# Fitting a nanobody to YciN

The nanobody covers a surface of the gammaproteobacterial protein YciN where a loop bearing acidic and hydrophobic residues leads into a helix with aromatic and polar side chains.

Target sequence: MFMGQEDTRKEATAEEILTLANKMIKNDYEYMDGMKAESVTQNGEVLVFKGEFFLDDDGLPTPKTNAVFNMFKKVTTVLSKHYKLKE

Starting nanobody: QVQLVESGGGLVQPGGSLRLSCAASGFTFSDNQMTWVRQAPGKGPEWIATIASDGFAYYDDSTKGRFTISRDNAKNTLYLQMTSLKPEDTALYYCAKMKDRSTRRRKHGKYYRGPGTQVTVSS

Predicted structure:
Amino acid sequence: MFMGQEDTRKEATAEEILTLANKMIKNDYEYMDGMKAESVTQNGEVLVFKGEFFLDDDGLPTPKTNAVFNMFKKVTTVLSKHYKLKE
Amino acid sequence: QVQLVESGGGLVQPGGSLRLSCAASGFTFSDNQMTWVRQAPGKGPEWIATIASDGFAYYDDSTKGRFTISRDNAKNTLYLQMTSLKPEDTALYYCAKMKDRSTRRRKHGKYYRGPGTQVTVSS
């Protein structure tokens, strides 16, 4: 009988997860000055990161905002496979 | 030509829910990220959420997980599901699409937007 997938993710605090996320961000070749994950929440199996998004004066995304979006998607994709947020 | 038309707004009591829709035409909807913004009287515009063409979504912290952006590419429609509504959510809500580089001009701004749909949260 094939066993179903068990949850092998490690519990980690927000501080630990943000440290890992920001190490990934800072070392990524697409890093732009000021990119930073400042908070993380758990939405189901997915870690959701937030930070400065560099919106324009009308509150709308800029090209730098889109770069942050892409960076946070990378970080979410990698870290959600291995970690879940501890209370 | 690009058109965006919002609907689904109205008067709702605190704690209630609404689903806003944005009907899009005049561009390839499925290739474009889409954004919800709101503006209360006397305040500047406030970004709510953006959804990429592949469905990945990004949110401002101000709604604290109460709002969900989604899209139906087959219907060329963008949605905003709002729950646990509060009086401070009262605003004009509109969807926006960034202009292509070739069509952007100083006097026309960087985004197409619709006329908006009013959401009023009051007892």

All structures and binding effects here are computed, not measured. Numbering runs sequentially along each chain, without an antibody scheme. Substitutions are always in the binder, and each mutant is compared with its parent, the best design so far.

## Mutant 1

Problem: In CDR3, Tyr111 rests against target Leu60 and Pro61 and hydrogen-bonds to the proline's backbone. What does Tyr111→Leu do?

Solution: Predicted affinity decreases sharply, and the parent stays. The binder shifts, with leucine reaching only target Leu60. Losing the hydrogen bond and proline contact probably matters.

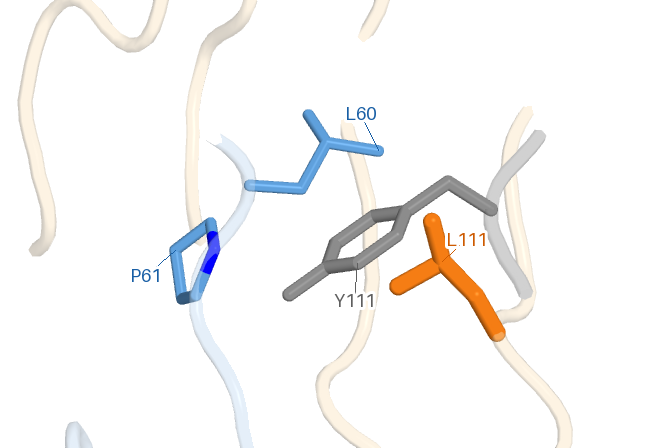
Tyr111→Leu beside target Leu60 and Pro61, with the old side chain gray, the new one orange and target residues blue. Each close-up shows one of several predicted models, with close polar atoms joined by dashes; the text counts only contacts that most of the models share.

## Mutant 2

Problem: Thr50 in CDR2 lies against target Phe69. How does Thr50→Ala fare?

Solution: It is computed to be unfavorable and is dropped. Alanine still meets Phe69, but the binder moves, and its Tyr58 and Tyr111 lose hydrogen bonds to the target backbone, a plausible cost.

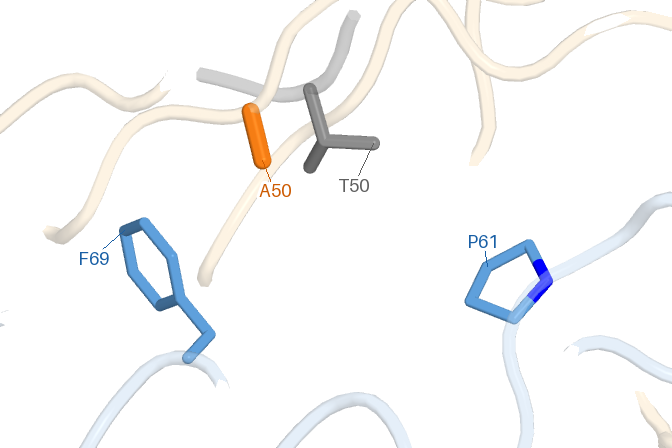
Thr50→Ala with target Pro61 and Phe69.

## Mutant 3

Problem: Tyr58 in CDR2 contacts target Phe69 and hydrogen-bonds to its backbone. What follows from Tyr58→Gly?

Solution: The substitution is predicted to be very harmful and is discarded. No reliable binding arrangement emerges. Glycine may leave a gap and loosen the binder's backbone.

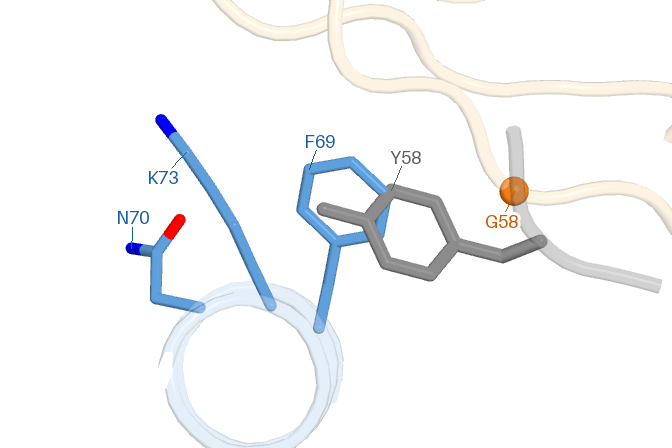
Tyr58→Gly with target Phe69, Asn70 and Lys73.

## Mutant 4

Problem: Tyr58→Phe removes the hydroxyl beside target Phe69, while Arg106→Ala trims a CDR3 residue with no steady contact. What happens?

Solution: Predicted affinity increases, making this the parent. The binder shifts, Phe58 meets target Phe69 and Phe72, and Ala106 grazes target Thr62 and Pro63. Binder Met98 reaches target Pro63, and binder Arg104 reaches target Glu30 and Met32. Aromatic packing or the repositioned CDR3 could be responsible.

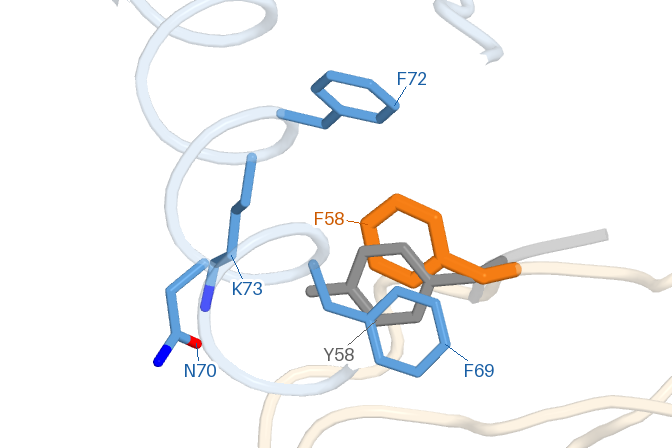
Tyr58→Phe with target Phe69, Asn70, Phe72 and Lys73.

## Mutant 5

Problem: Ala52 in CDR2 grazes target Lys73, and Thr103 in CDR3 grazes target Pro63. What comes of Ala52→Leu with Thr103→Ser?

Solution: The pair is computed to be favorable and is carried forward. Leucine lies against Lys73, perhaps covering its hydrocarbon stem, while serine still brushes Pro63. Neither can be credited alone.

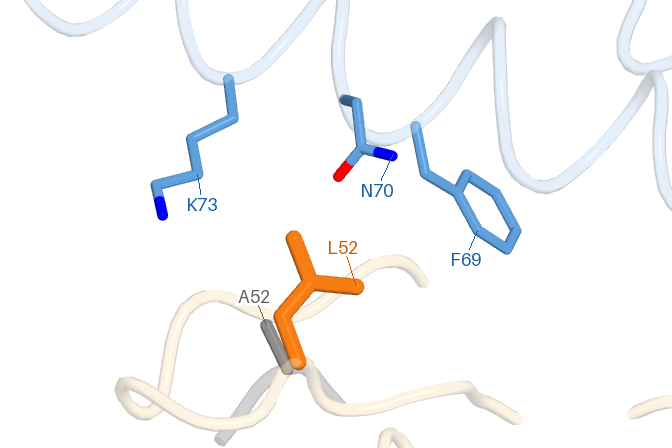
Ala52→Leu with target Phe69, Asn70 and Lys73.

## Mutant 6

Problem: In CDR2, Phe56 covers target Lys73 and Thr76, and Phe58 meets target Phe69 and Phe72. How do Phe56→Ala and Phe58→Tyr fare together?

Solution: Predicted affinity is about unchanged, so the parent stays. Alanine retains only Lys73. Tyrosine keeps both aromatic partners and hydrogen-bonds to the target backbone at Phe69 and Lys73, possibly offsetting the lost ring.

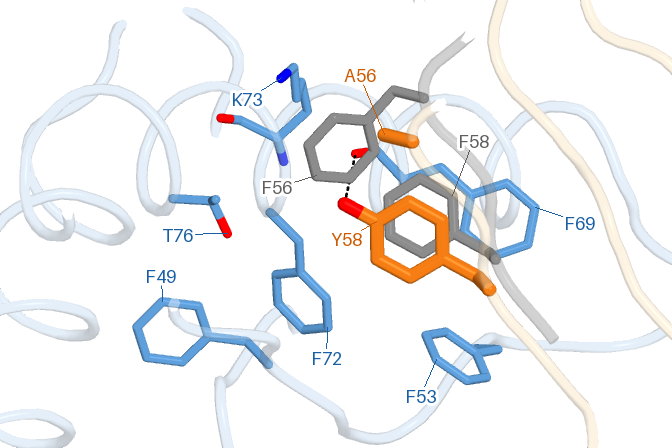
Phe58→Tyr and Phe56→Ala with target residues including Phe69, Phe72, Lys73 and Thr76.

## Mutant 7

Problem: In CDR3, Arg105 has no steady partner, and Lys107 brushes target Asp56 and Thr62. What do Arg105→Met and Lys107→Ile do?

Solution: They are predicted to be harmless but are not adopted. Methionine finds no lasting contact and isoleucine only skims Thr62, suggesting that both positions are peripheral.

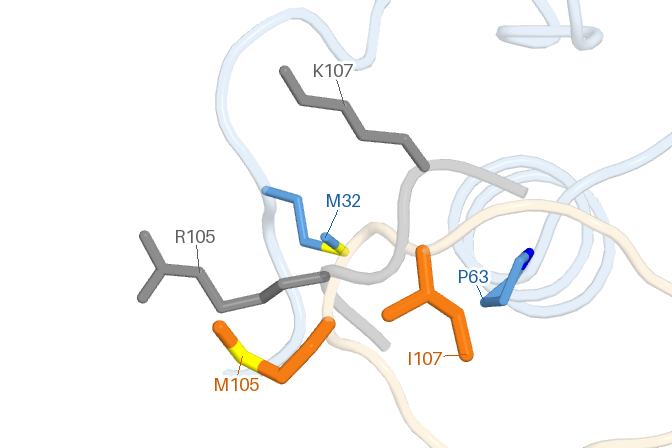
Lys107→Ile and Arg105→Met with target Met32 and Pro63.

## Mutant 8

Problem: Thr50 contacts target Phe69, and Tyr111 hydrogen-bonds to the backbone of target Pro61. What results from Thr50→Ile with Tyr111→Arg?

Solution: The pair is computed to be neutral, and the parent remains. Isoleucine keeps Phe69, while arginine has no steady partner. The shifted binder loses framework contacts with target Leu60, but its Gln33 forms new hydrogen bonds to target Asn70 and the Asn66 backbone. These contacts do not clearly explain the tolerance.

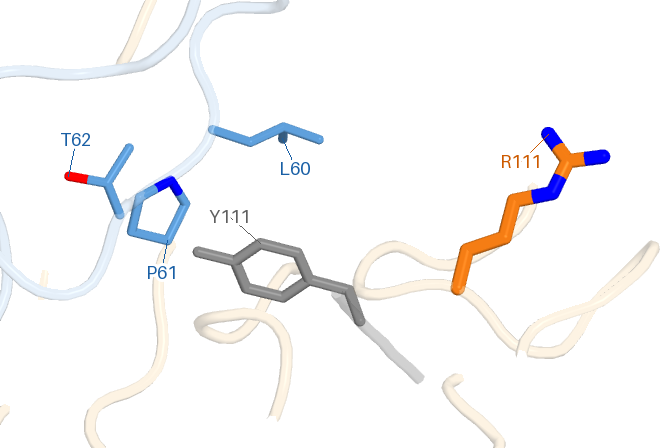
Tyr111→Arg with target Leu60, Pro61 and Thr62.

## Mutant 9

Problem: Gln33 in CDR1 hydrogen-bonds to target Asn66, and His108 in CDR3 touches target Asp56. What about Gln33→Ser with His108→Leu?

Solution: Predicted affinity holds roughly level, and neither is kept. Both contacts disappear, but a shift brings binder Thr35 and Tyr111 against target Pro61, which may compensate.

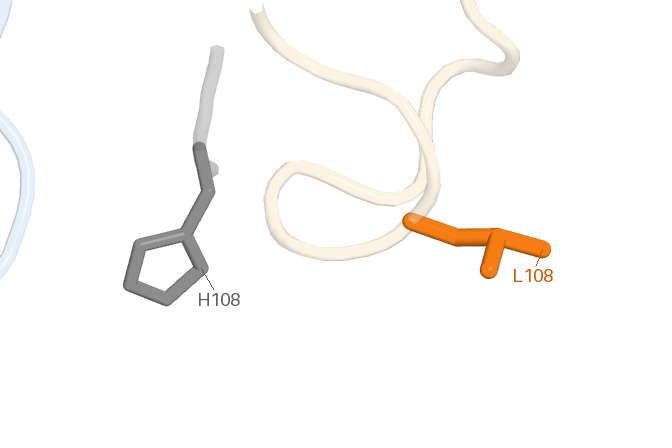
His108→Leu, with the old binder overlaid on the new pose and no target residue near enough to draw.

## Mutant 10

Problem: Phe58 sits against target Phe69 and Phe72. What does Phe58→Glu do?

Solution: It is predicted to be harmless, though the parent stays. Glutamate lies against target Phe53 and Phe69 and forms a salt bridge with target Lys50. Charge pairing plausibly makes up for the ring.

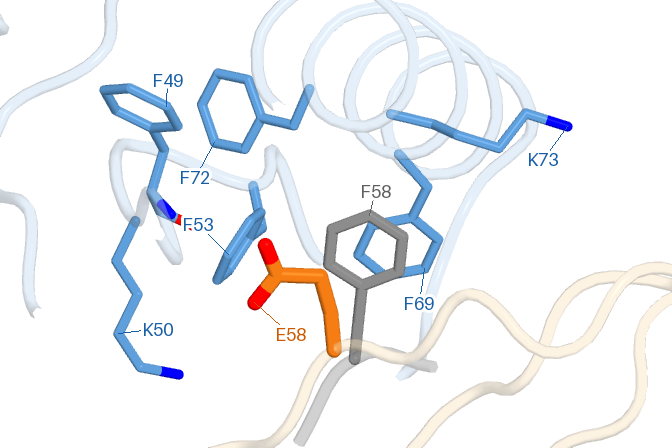
Phe58→Glu with target residues including Lys50, Phe53, Phe69 and Phe72.

## Mutant 11

Problem: Phe58 contacts target Phe69 and Phe72, while Met98 in CDR3 contacts target Thr62 and Pro63. How does Phe58→Met with Met98→Ile fare?

Solution: Predicted affinity decreases, and both are dropped. Met58 touches target Phe53, Phe69 and Phe72, whereas Ile98 only grazes target Asn66. Methionine's flexibility or isoleucine's branching might be costly, but the contacts leave the cause open.

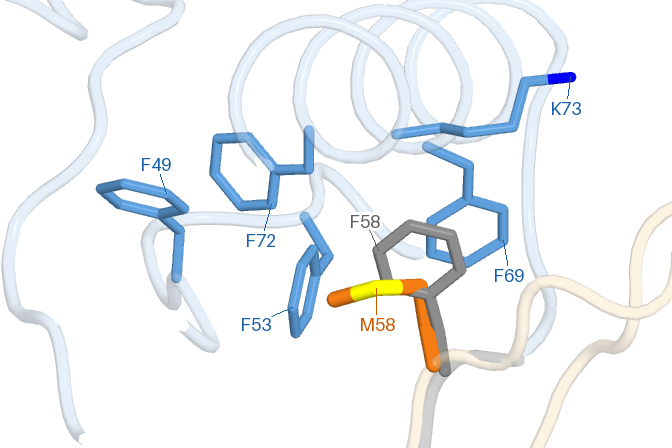
Phe58→Met with target residues including Phe53, Phe69 and Phe72.

## Mutant 12

Problem: Phe58→Ala replaces the ring beside target Phe69 and Phe72, and Tyr111→Arg replaces the hydrogen-bond partner of target Pro61. What happens?

Solution: The combination is computed to be strongly unfavorable and is discarded. The binder shifts, alanine touches only Phe69, and arginine makes no lasting contact. Mutant 8 also carries Arg111, so the difference may reflect reduced packing at 58, the absence of Ile50, or both.

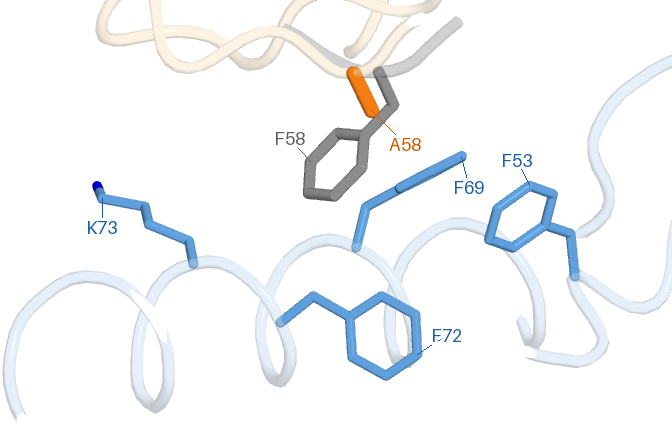
Phe58→Ala with target Phe53, Phe69, Phe72 and Lys73.

## Mutant 13

Problem: Met98 rests on target Thr62 and Pro63. What follows from Met98→His?

Solution: The substitution is predicted to be helpful and joins the parent. Histidine has no steady target contact, but binder Thr35, Trp47 and Phe58 gain target Pro61, Gly59 and Phe53, respectively. Other contacts vanish, including that of binder Leu52 with target Lys73. The benefit may be indirect.

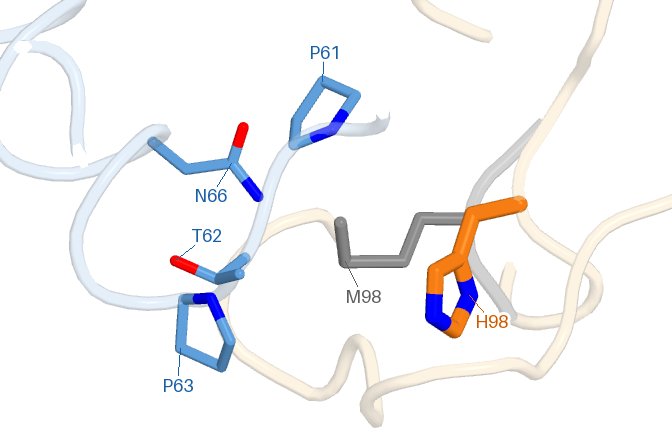
Met98→His with target Pro61, Thr62, Pro63 and Asn66.

## Mutant 14

Problem: Thr50 and Phe58 share target Phe69, and Phe58 also meets target Phe53 and Phe72. What do Thr50→Met and Phe58→Trp do together?

Solution: Predicted affinity decreases greatly, so the parent stands. The binder cannot be placed with confidence. Two enlarged side chains may crowd the same patch.

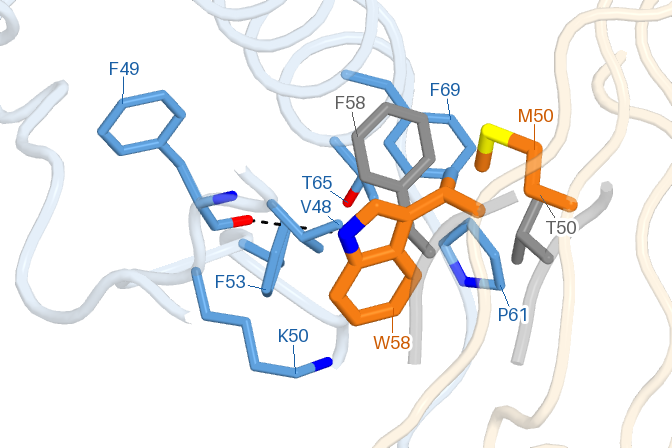
Phe58→Trp and Thr50→Met with target residues including Phe53, Pro61, Thr65 and Phe69.

## Mutant 15

Problem: In CDR3, Ala96 skims target Leu60, while Tyr111 covers target Leu60 and Pro61 and hydrogen-bonds to the latter's backbone. What comes of Ala96→Val with Tyr111→Val?

Solution: The pair is predicted to be harmful and is dropped. Both valines touch Leu60, but neither replaces the Pro61 interactions, a likely cost. Binder Ser103 also loses its hydrogen bond to target Asn66, and binder Arg104 its salt bridge with target Glu30.

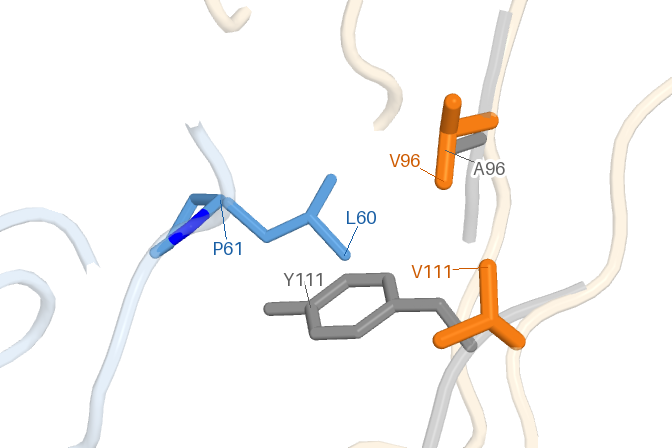
Tyr111→Val and Ala96→Val with target Leu60 and Pro61.

## Mutant 16

Problem: In CDR2, Asp54 forms a salt bridge with target Lys73, and Phe56 covers target Lys73 and Thr76. How does Asp54→Tyr with Phe56→Glu fare?

Solution: It is computed to be highly unfavorable and is set aside. No dependable pose emerges. Swapping the acidic and aromatic positions may spoil both charge pairing and packing around the lysine.

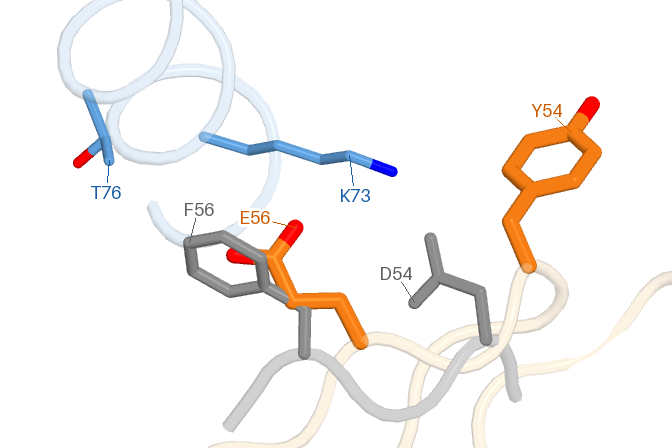
Phe56→Glu and Asp54→Tyr with target Lys73 and Thr76.

## Mutant 17

Problem: Tyr111 lies on target Leu60 and Pro61, hydrogen-bonded to the proline's backbone. What does Tyr111→Arg do alone?

Solution: Predicted affinity decreases steeply, and the parent stays. Arginine finds no steady partner, and the binder shifts. Its Gln33 gains the same contacts as in mutant 8, so these cannot reliably replace tyrosine's. That earlier tolerance may depend on having Ile50 or Met98.

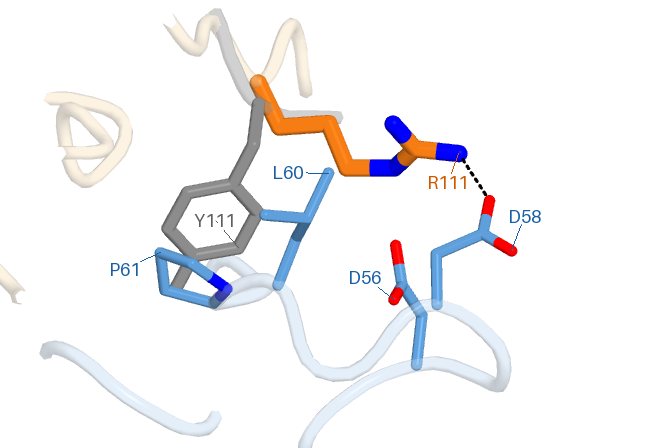
Tyr111→Arg with target Asp56, Asp58, Leu60 and Pro61, the old binder overlaid on the new pose.

## The resulting design

Mutant 13 is best overall, with predicted binding far better than the start. It carries Ala52→Leu, Tyr58→Phe, Met98→His, Thr103→Ser and Arg106→Ala.

Final sequence: QVQLVESGGGLVQPGGSLRLSCAASGFTFSDNQMTWVRQAPGKGPEWIATILSDGFAFYDDSTKGRFTISRDNAKNTLYLQMTSLKPEDTALYYCAKHKDRSSRRAKHGKYYRGPGTQVTVSS

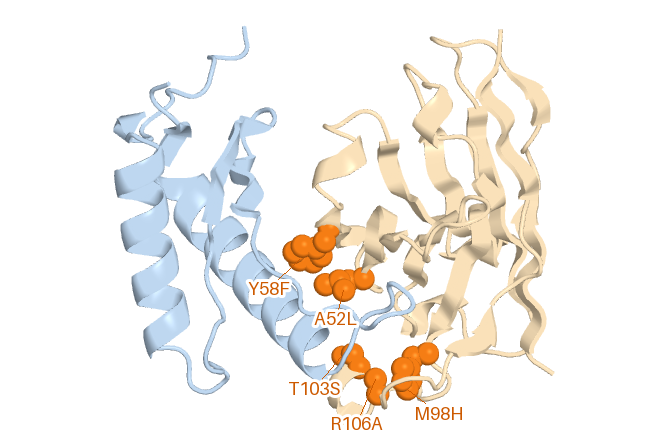
The final complex, with the target pale blue, the binder pale orange and side chains that differ from the start as orange spheres.

## What YciN wants from a binder

At the target loop, the predictions favor binder Tyr111, whose ring covers target Leu60 and Pro61 while it hydrogen-bonds to the backbone. At the helix, they favor binder Phe58 against target Phe69, Phe72 and nearby Phe53, although glutamate does about as well, reaching target Lys50. Threonine suits binder position 50, and an acid at 54 beside a nonpolar residue at 56 suits target Lys73. Histidine is preferred to methionine at 98 despite lacking steady contact.

The binder's framework adds packing through Val37, Pro45 and Trp47 and a salt bridge through Asp61, though none is varied here. Positions 33, 105, 107 and 108 tolerate the paired substitutions tried.

The predictions argue against alanine at 50, glycine at 58, enlarging 50 and 58 together, and exchanging the chemistry of 54 and 56. They also discourage replacing Tyr111, which is tolerated only in the mutant carrying Ile50.